# Comparing nanobody variants against a HicA family toxin

The target is a type II toxin-antitoxin system HicA family toxin from Alphaproteobacteria: MSRPDRLLDAMRSNPRDWRIDDVATVCAASGVACTPPRKGSHYKVKHQGMAEILTIPAHRPIKPIYIRALVRFIDAVRESET

The starting binder is a 121-residue nanobody: EVKLVESGGGLVQPGGSLRLSCAASGRISSILYTGWYRQTPGKQRDLVAGIISFGLTDYGDSVKGRFTISRDNTKNTVYLQMNSLKPEDTAVYYCAADILLEDDWEEHEYWGQGTQVTVSS

Predicted complex (target, then binder):
């Protein structure tokens, strides 16, 4: 199991106390764009295979519901590539 | 200039139902998160239910299966359907939201004034 897979699994098991750098890491590993805003702290998570764009406020702590949404987003991307 | 207004609270018998509404108004670009919290005197506010624009929901353990959070994006309104109410659900219920304003660089957290829910025979 790769390091990014272990990180994603850790987010799945406990969605508390993650940082935007962790979000960016799991996104990059899955070919998912994690784009900082031109201004502010709201990151856009998107992938060409997904109609939806997930917006994550980067203020610490990141609310667990956003981390659970991130995991769901990445899982959906991975399933679409199989 | 953003306001969250709760409604739908009241007195209800055990086993009854109530539907809370949280209506947001103002110059809103997007609502990233809306959550319902409840508080009894002398205690912390507890998460009851939350919803994000992506449609994912979260619930406190004591309300799972009895409460349902939902959203009407056309009205900027989030609802909390509370079924099978118990005396332990008696609290002030607050809505809170993470809202991105037009021309703003950061989301802001807004809170409503709260609505009382009392479950008593």
């Amino acid at each position: 199991m790769s390091r990014p897979d272990r990180l994603l699994d850790a987010m799945r098991s406990n969605p508390r106390d993650w940082r935007i750098d962790d979000v960016a890491t799991v996104c990059a590993a899955s070919g998912v764009a994690c784009t900082p805003p031109r201004k502010g702290s709201h990151y856009k998570v998107k992938h060409q295979g997904m109609a939806e764009i997930l917006t994550i406020p980067a203020h610490r702590p990141i609310k667990p519901i956003y981390i659970r949404a991130l995991v769901r987003f990445i899982d959906a991307v991975r399933e679409s590539e199989t | 200039e953003v306001k969250l207004v709760e409604s739908g609270g009241g007195l209800v018998q055990p086993g009854g139902s109530l539907r809370l509404s949280c209506a947001a108004s103002g110059r809103i670009s997007s609502i990233l998160y809306t959550g319902w919290y409840r508080q009894t005197p002398g205690k912390q506010r507890d998460l009851v239910a939350g919803i994000i624009s992506f449609g994912l929901t979260d619930y406190g353990d004591s309300v799972k299966g009895r409460f349902t959070i939902s959203r009407d994006n056309t009205k900027n309104t989030v609802y909390l359907q509370m079924n099978s109410l118990k005396p332990e659900d008696t609290a002030v219920y607050y809505c809170a939201a993470d809202i991105l304003l037009e021309d703003d660089w950061e989301e802001h957290e807004y809170w409503g004034q709260g609505t009382q829910v009392t479950v008593s025979s």

The site on the target spans a helical face (Ile65, Tyr66, Arg68, Ala69, Arg72), strand residues (His42, Leu54, Thr55, Pro57) and loops carrying Lys39, Ser41, Glu52, His59 and Lys63. Numbering is sequential along each chain and follows no antibody scheme.

All structures and binding effects here are computed, not measured. Each trial makes substitutions in the reference, the best binder so far.

## Trial 1: p.Leu56Arg and p.Asp98Phe

Our calculations indicate that p.Leu56Arg in CDR2 with p.Asp98Phe in CDR3 strongly disfavors complex formation. In the reference, Leu56 lies against target Ile65, Arg68, Ala69 and Arg72, while Asp98 forms a salt bridge with target Lys63. The variant cannot be placed reliably. Positive charge beside two arginines and the loss of an ion pair are both plausible causes.

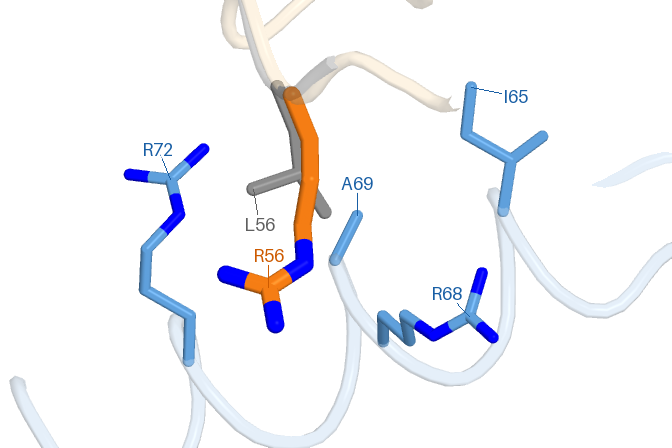
The p.Leu56Arg substitution, with the old side chain gray, the new one orange, and target Ile65, Arg68, Ala69 and Arg72 blue. Each close-up shows one of several predicted models, with close polar atoms joined by dashes; only those that persist from model to model count as bonds in the text.

## Trial 2: p.Ile51Leu

The p.Ile51Leu substitution in CDR2 leaves predicted affinity about the same. Either isomer only grazes target Ile65, so the change of shape probably matters little to the interface. The reference keeps Ile51.

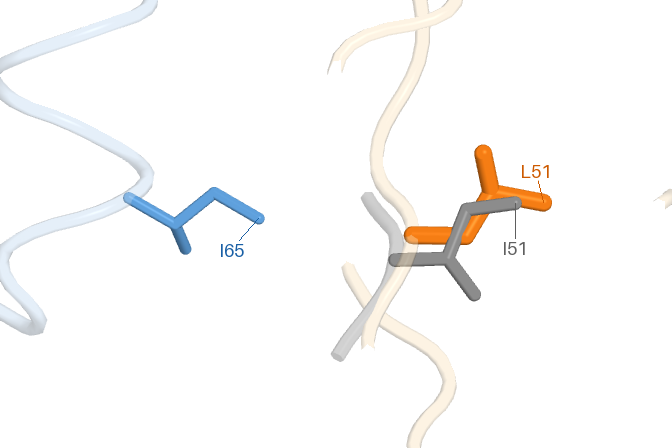
The p.Ile51Leu substitution beside target Ile65.

## Trial 3: p.Tyr33Gln

Introducing p.Tyr33Gln into CDR1 lowers the binder's predicted affinity. The tyrosine rests against target Lys63 and Ile65, while the variant's pose is uncertain. A flexible, polar glutamine probably cannot replace the broad ring surface offered to those side chains, and Tyr33 stays.

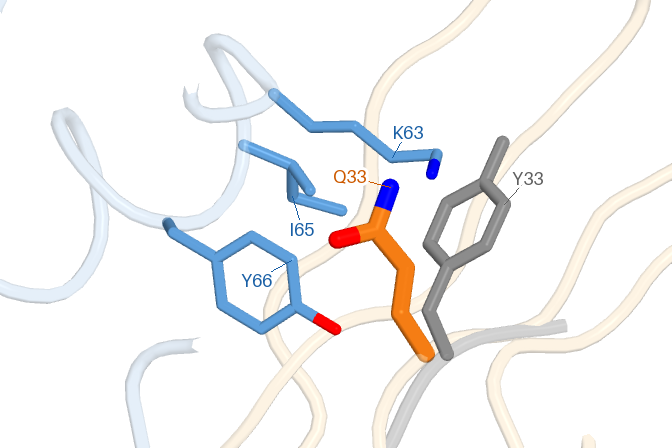
The p.Tyr33Gln variant laid onto the reference pose, with target Lys63, Ile65 and Tyr66.

## Trial 4: p.Ile52Phe

The p.Ile52Phe variant's computed affinity sinks below that of the reference. Ile52 in CDR2 nestles against target Ile65 and Tyr66, and no dependable pose emerges with phenylalanine. Both residues are hydrophobic, so the larger, rigid ring may simply fit poorly. Ile52 is retained.

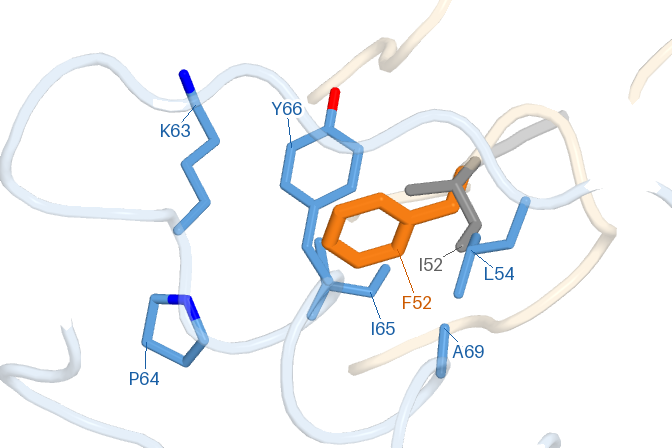
The p.Ile52Phe variant laid onto the reference pose, near target Leu54, Ile65, Tyr66 and Ala69.

## Trial 5: p.Asp98Phe and p.Leu100Ile

With p.Asp98Phe and p.Leu100Ile in CDR3, the variant is predicted to bind far less strongly than the reference. The original residues pair with target Lys63 and touch target His42, respectively; the new contacts cannot be assigned. Losing the charge is the more drastic chemical change, although this trial alone cannot apportion the effect.

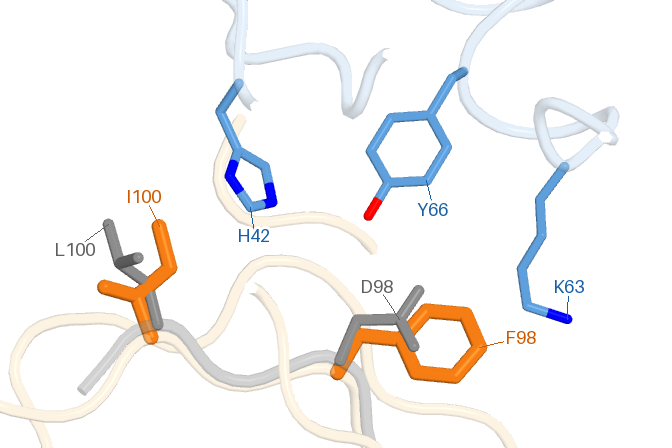
The p.Asp98Phe and p.Leu100Ile substitutions with target His42, Lys63 and Tyr66.

## Trial 6: p.Leu100Ile

Our calculations indicate that p.Leu100Ile alone favors complex formation. Both side chains lean on target His42, so the contacts do not explain the gain, though isoleucine's branching near the backbone may suit the local shape. The result points to Phe98 as the liability in trial 5. This variant becomes the reference.

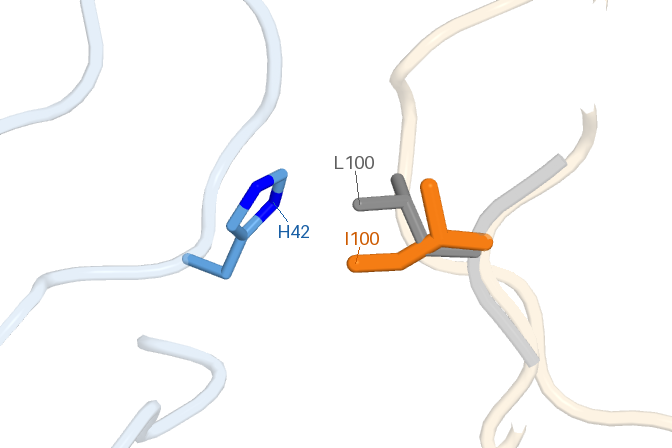
The p.Leu100Ile substitution beside target His42.

## Trial 7: p.Leu32Tyr

The p.Leu32Tyr substitution in CDR1 severely compromises predicted affinity. Leucine covers target Thr55 and Pro57, whereas tyrosine keeps Thr55 but trades Pro57 for His42. Binder Glu107 also gains packing against that histidine. These additions apparently cannot replace a compact aliphatic fit against the proline, and Leu32 stays.

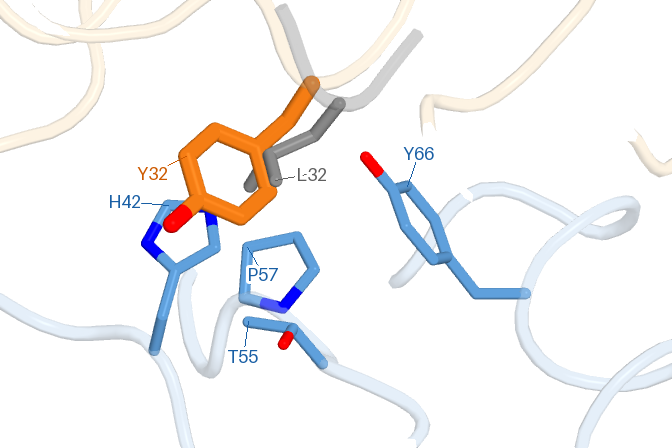
The p.Leu32Tyr substitution with target His42, Thr55, Pro57 and Tyr66.

## Trial 8: p.Tyr33Glu and p.Glu107Leu

Introducing p.Tyr33Glu into CDR1 and p.Glu107Leu into CDR3 sharply lowers modelled affinity. In the reference, Tyr33 meets target Lys63, Ile65 and Tyr66, while Glu107 touches target Pro57 and hydrogen-bonds to His59. The variant has no trustworthy pose. Removing the ring probably hurts, as in trial 3, and leucine's side chain cannot supply the hydrogen bond.

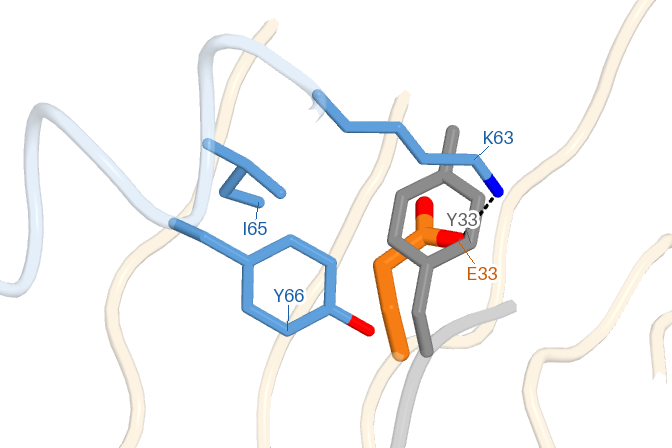
The p.Tyr33Glu substitution with target Lys63, Ile65 and Tyr66.

## Trial 9: p.Phe54Leu and p.Trp105Gly

With p.Phe54Leu in CDR2 and p.Trp105Gly in CDR3, predicted affinity rises above that of the reference. Binder position 54 keeps its contacts with target Glu52 and Leu54 but gives up Ile53. Binder Trp105 lies against target Lys39, whereas glycine merely brushes His42. Neither large ring appears necessary, but the contacts do not reveal why the pair helps or which substitution is responsible. Both carry forward.

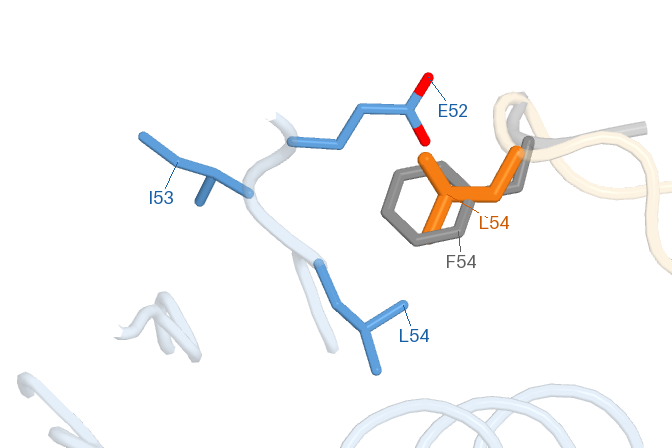
The binder's p.Phe54Leu substitution with target Glu52, Ile53 and Leu54.

## Trial 10: p.Leu32Val and p.Ile100Leu

The variant combining p.Leu32Val and p.Ile100Leu is expected to bind much less strongly than the reference. Binder position 32 leaves target Thr55 and Pro57 for Tyr66, and position 100 loses steady contact with target His42. Binder Glu107 also loses its hydrogen bond to target His59. Valine may be too short to reach the strand, compounding the reversal of trial 6. Neither substitution is kept.

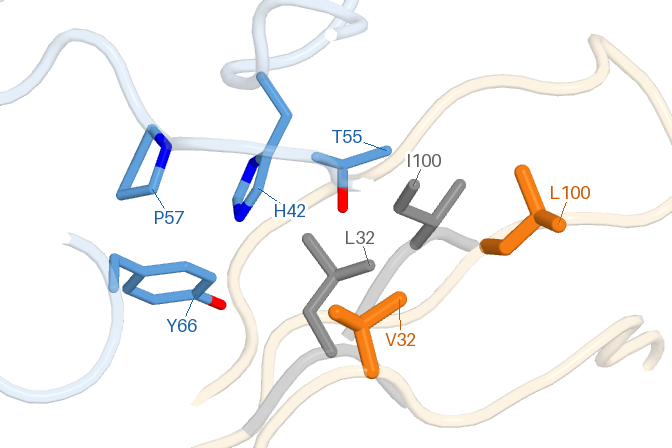
The p.Leu32Val and p.Ile100Leu substitutions with target His42, Thr55, Pro57 and Tyr66.

## Trial 11: p.Asp98Leu

Our calculations indicate that p.Asp98Leu strongly disfavors complex formation. Aspartate forms a salt bridge with target Lys63 and a hydrogen bond with Tyr66. Leucine, similar in size, can make neither and only skims target His42 and Thr55.

The pose shifts, separating binder Leu32 from target Pro57 and binder Tyr33 from target Lys63 and Ile65. New salt bridges from binder Glu106 and Glu107 to target Arg38 and Lys44 do not compensate. Asp98 seems to hold the wider interface in register, and it stays.

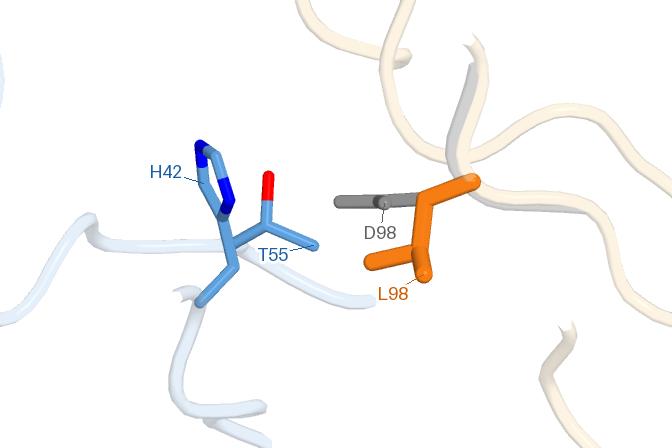
The p.Asp98Leu substitution near target His42 and Thr55, with the old binder laid onto the new pose.

## Trial 12: p.Leu56Gln and p.Asp58Trp

Together, p.Leu56Gln and p.Asp58Trp in CDR2 greatly compromise predicted affinity. In the reference, Leu56 lies along the target helix, while Asp58 touches target Ile65 and pairs with Arg68. The variant's placement is unresolved. Glutamine may weaken the nonpolar packing, and tryptophan may crowd the helix.

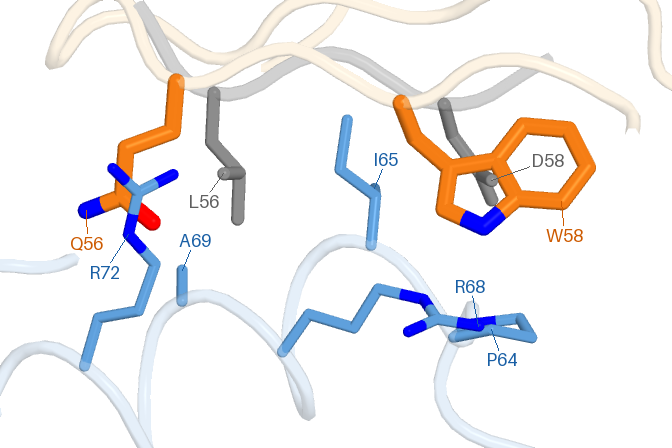
The p.Leu56Gln and p.Asp58Trp substitutions with target Ile65, Arg68, Ala69 and Arg72.

## Trial 13: p.Asp58Glu and p.Glu107Trp

Introducing p.Asp58Glu and p.Glu107Trp raises the binder's predicted affinity. Glu58 still touches target Ile65 but lacks the salt bridge to Arg68. At binder position 107, glutamate contacts target His42 and Pro57 and hydrogen-bonds to His59. Tryptophan instead spreads over target Ser41, Pro57 and His59, with a backbone hydrogen bond to Ser41. The broad indole may outweigh the lost polar interactions, but neither substitution is tested alone. Both enter the reference.

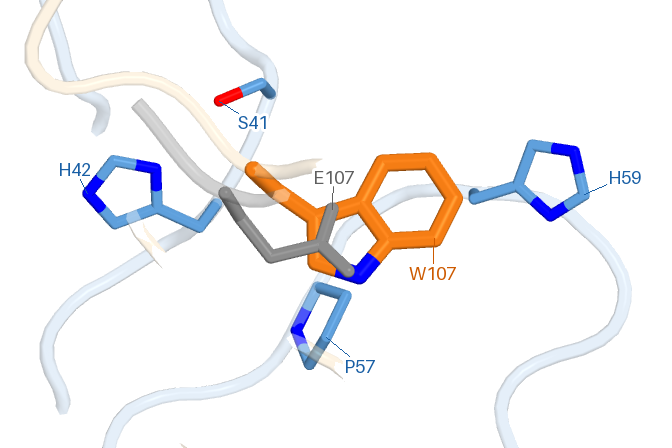
The p.Glu107Trp substitution with target Ser41, His42, Pro57 and His59.

## Trial 14: p.Gly50Val and p.Asp98Leu

With p.Gly50Val in CDR2 and p.Asp98Leu in CDR3, computed affinity sinks far below that of the reference. Binder Gly50 scarcely reaches target Ile65, whereas Asp98 engages target Pro57, Lys63 and Tyr66. No reliable pose emerges. Trial 11 suggests that losing the aspartate is enough to explain the drop, leaving valine's effect unknown.

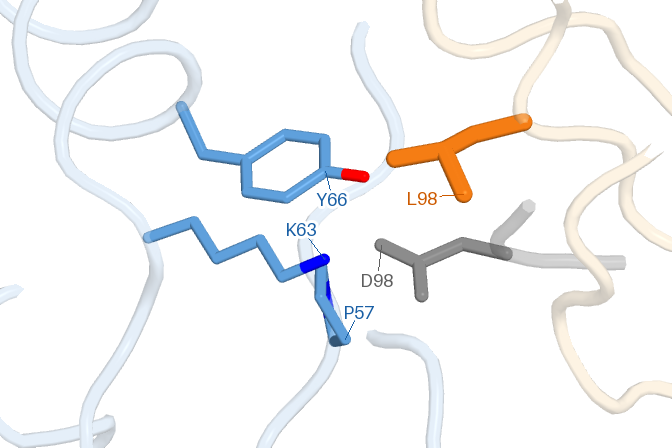
The p.Asp98Leu substitution with target Pro57, Lys63 and Tyr66.

## Trial 15: p.Glu58Lys and p.Glu106Arg

The variant carrying p.Glu58Lys and p.Glu106Arg is predicted to bind far less strongly than the reference. Binder Glu58 contacts target Ile65, while Glu106 in CDR3 lies against target Lys39 and hydrogen-bonds to Ser41. The new contacts are uncertain, but two charge reversals facing a site rich in lysine and arginine probably cause repulsion. Both glutamates stay.

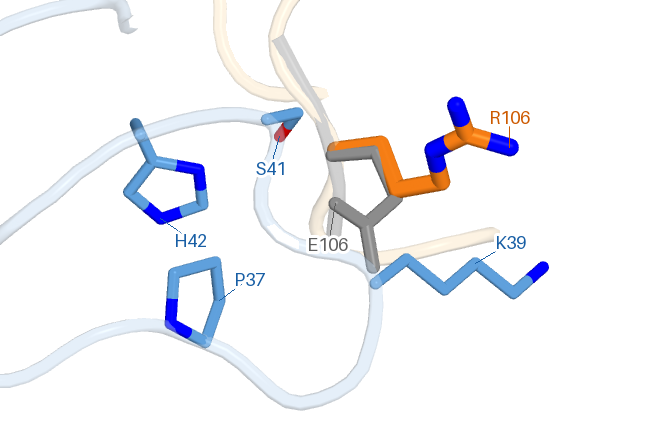
The p.Glu106Arg substitution, with the variant laid onto the reference pose, near target Pro37, Lys39, Ser41 and His42.

## Trial 16: p.Leu56Tyr and p.Glu58Asp

Our calculations indicate that p.Leu56Tyr with p.Glu58Asp disfavors complex formation. Aspartate restores the salt bridge to target Arg68, but tyrosine keeps only Ala69 and Arg72 of leucine's helix contacts, losing Ile65 and Arg68. Hydrogen bonds also rearrange: binder Thr57 loses its backbone bond to target Arg68, binder Asp98 switches from target Tyr66 to His59, and binder Leu32 gains a backbone bond to target Tyr66. The bulky ring may unsettle the fit along the helix. Neither substitution is kept.

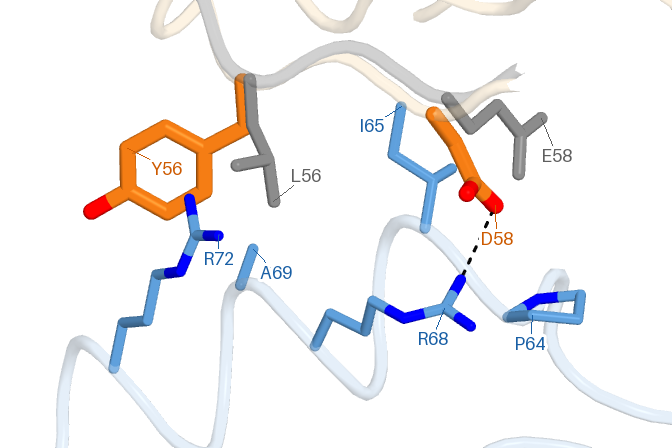
The p.Leu56Tyr and p.Glu58Asp substitutions with target Ile65, Arg68, Ala69 and Arg72.

## Trial 17: p.Glu106Gln

The p.Glu106Gln substitution leaves predicted affinity roughly level. Glutamine preserves the packing and hydrogen bond with target Ser41 while losing contact with Lys39, which suggests that negative charge is dispensable here. The reference keeps Glu106.

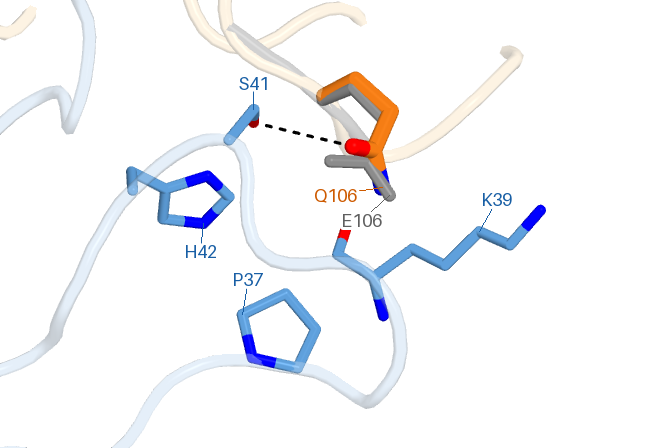
The p.Glu106Gln substitution with target Pro37, Lys39, Ser41 and His42.

## The resulting design

The best design is the trial 13 variant, which is predicted to bind far better than the start. It carries p.Phe54Leu, p.Asp58Glu, p.Leu100Ile, p.Trp105Gly and p.Glu107Trp.

Its sequence is: EVKLVESGGGLVQPGGSLRLSCAASGRISSILYTGWYRQTPGKQRDLVAGIISLGLTEYGDSVKGRFTISRDNTKNTVYLQMNSLKPEDTAVYYCAADIILEDDGEWHEYWGQGTQVTVSS

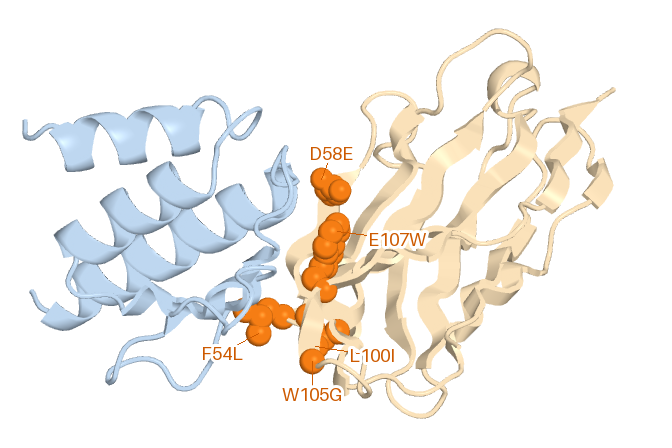
The whole final complex, with the target pale blue, the binder pale orange, and side chains that differ from the start as orange spheres.

## What this target wants from a binder

The predictions favor an acidic anchor surrounded by well-fitted hydrophobic side chains. Binder Asp98 supplies the anchor at target Lys63 and Tyr66, with the aromatic Tyr33 also lying against that lysine. The binder's aliphatic Ile52 and Leu56 cover the target helix, supported by a backbone hydrogen bond from Thr57. On the strands, binder Leu32 suits target Thr55 and Pro57, and Ile100 is preferred to leucine against target His42.

The binder's Trp107 with Glu58, and its Leu54 with Gly105, are favored as pairs, with individual contributions unknown. Position 106 accepts either glutamate or glutamine as a hydrogen-bond partner for target Ser41.

The predictions argue against making binder position 98 hydrophobic, removing the ring at 33, or placing aromatics at 32 or 52. Paired substitutions also caution against replacing Leu56 or adding positive charge opposite this basic site. An extra salt bridge is not favored when it comes at the expense of the central packing.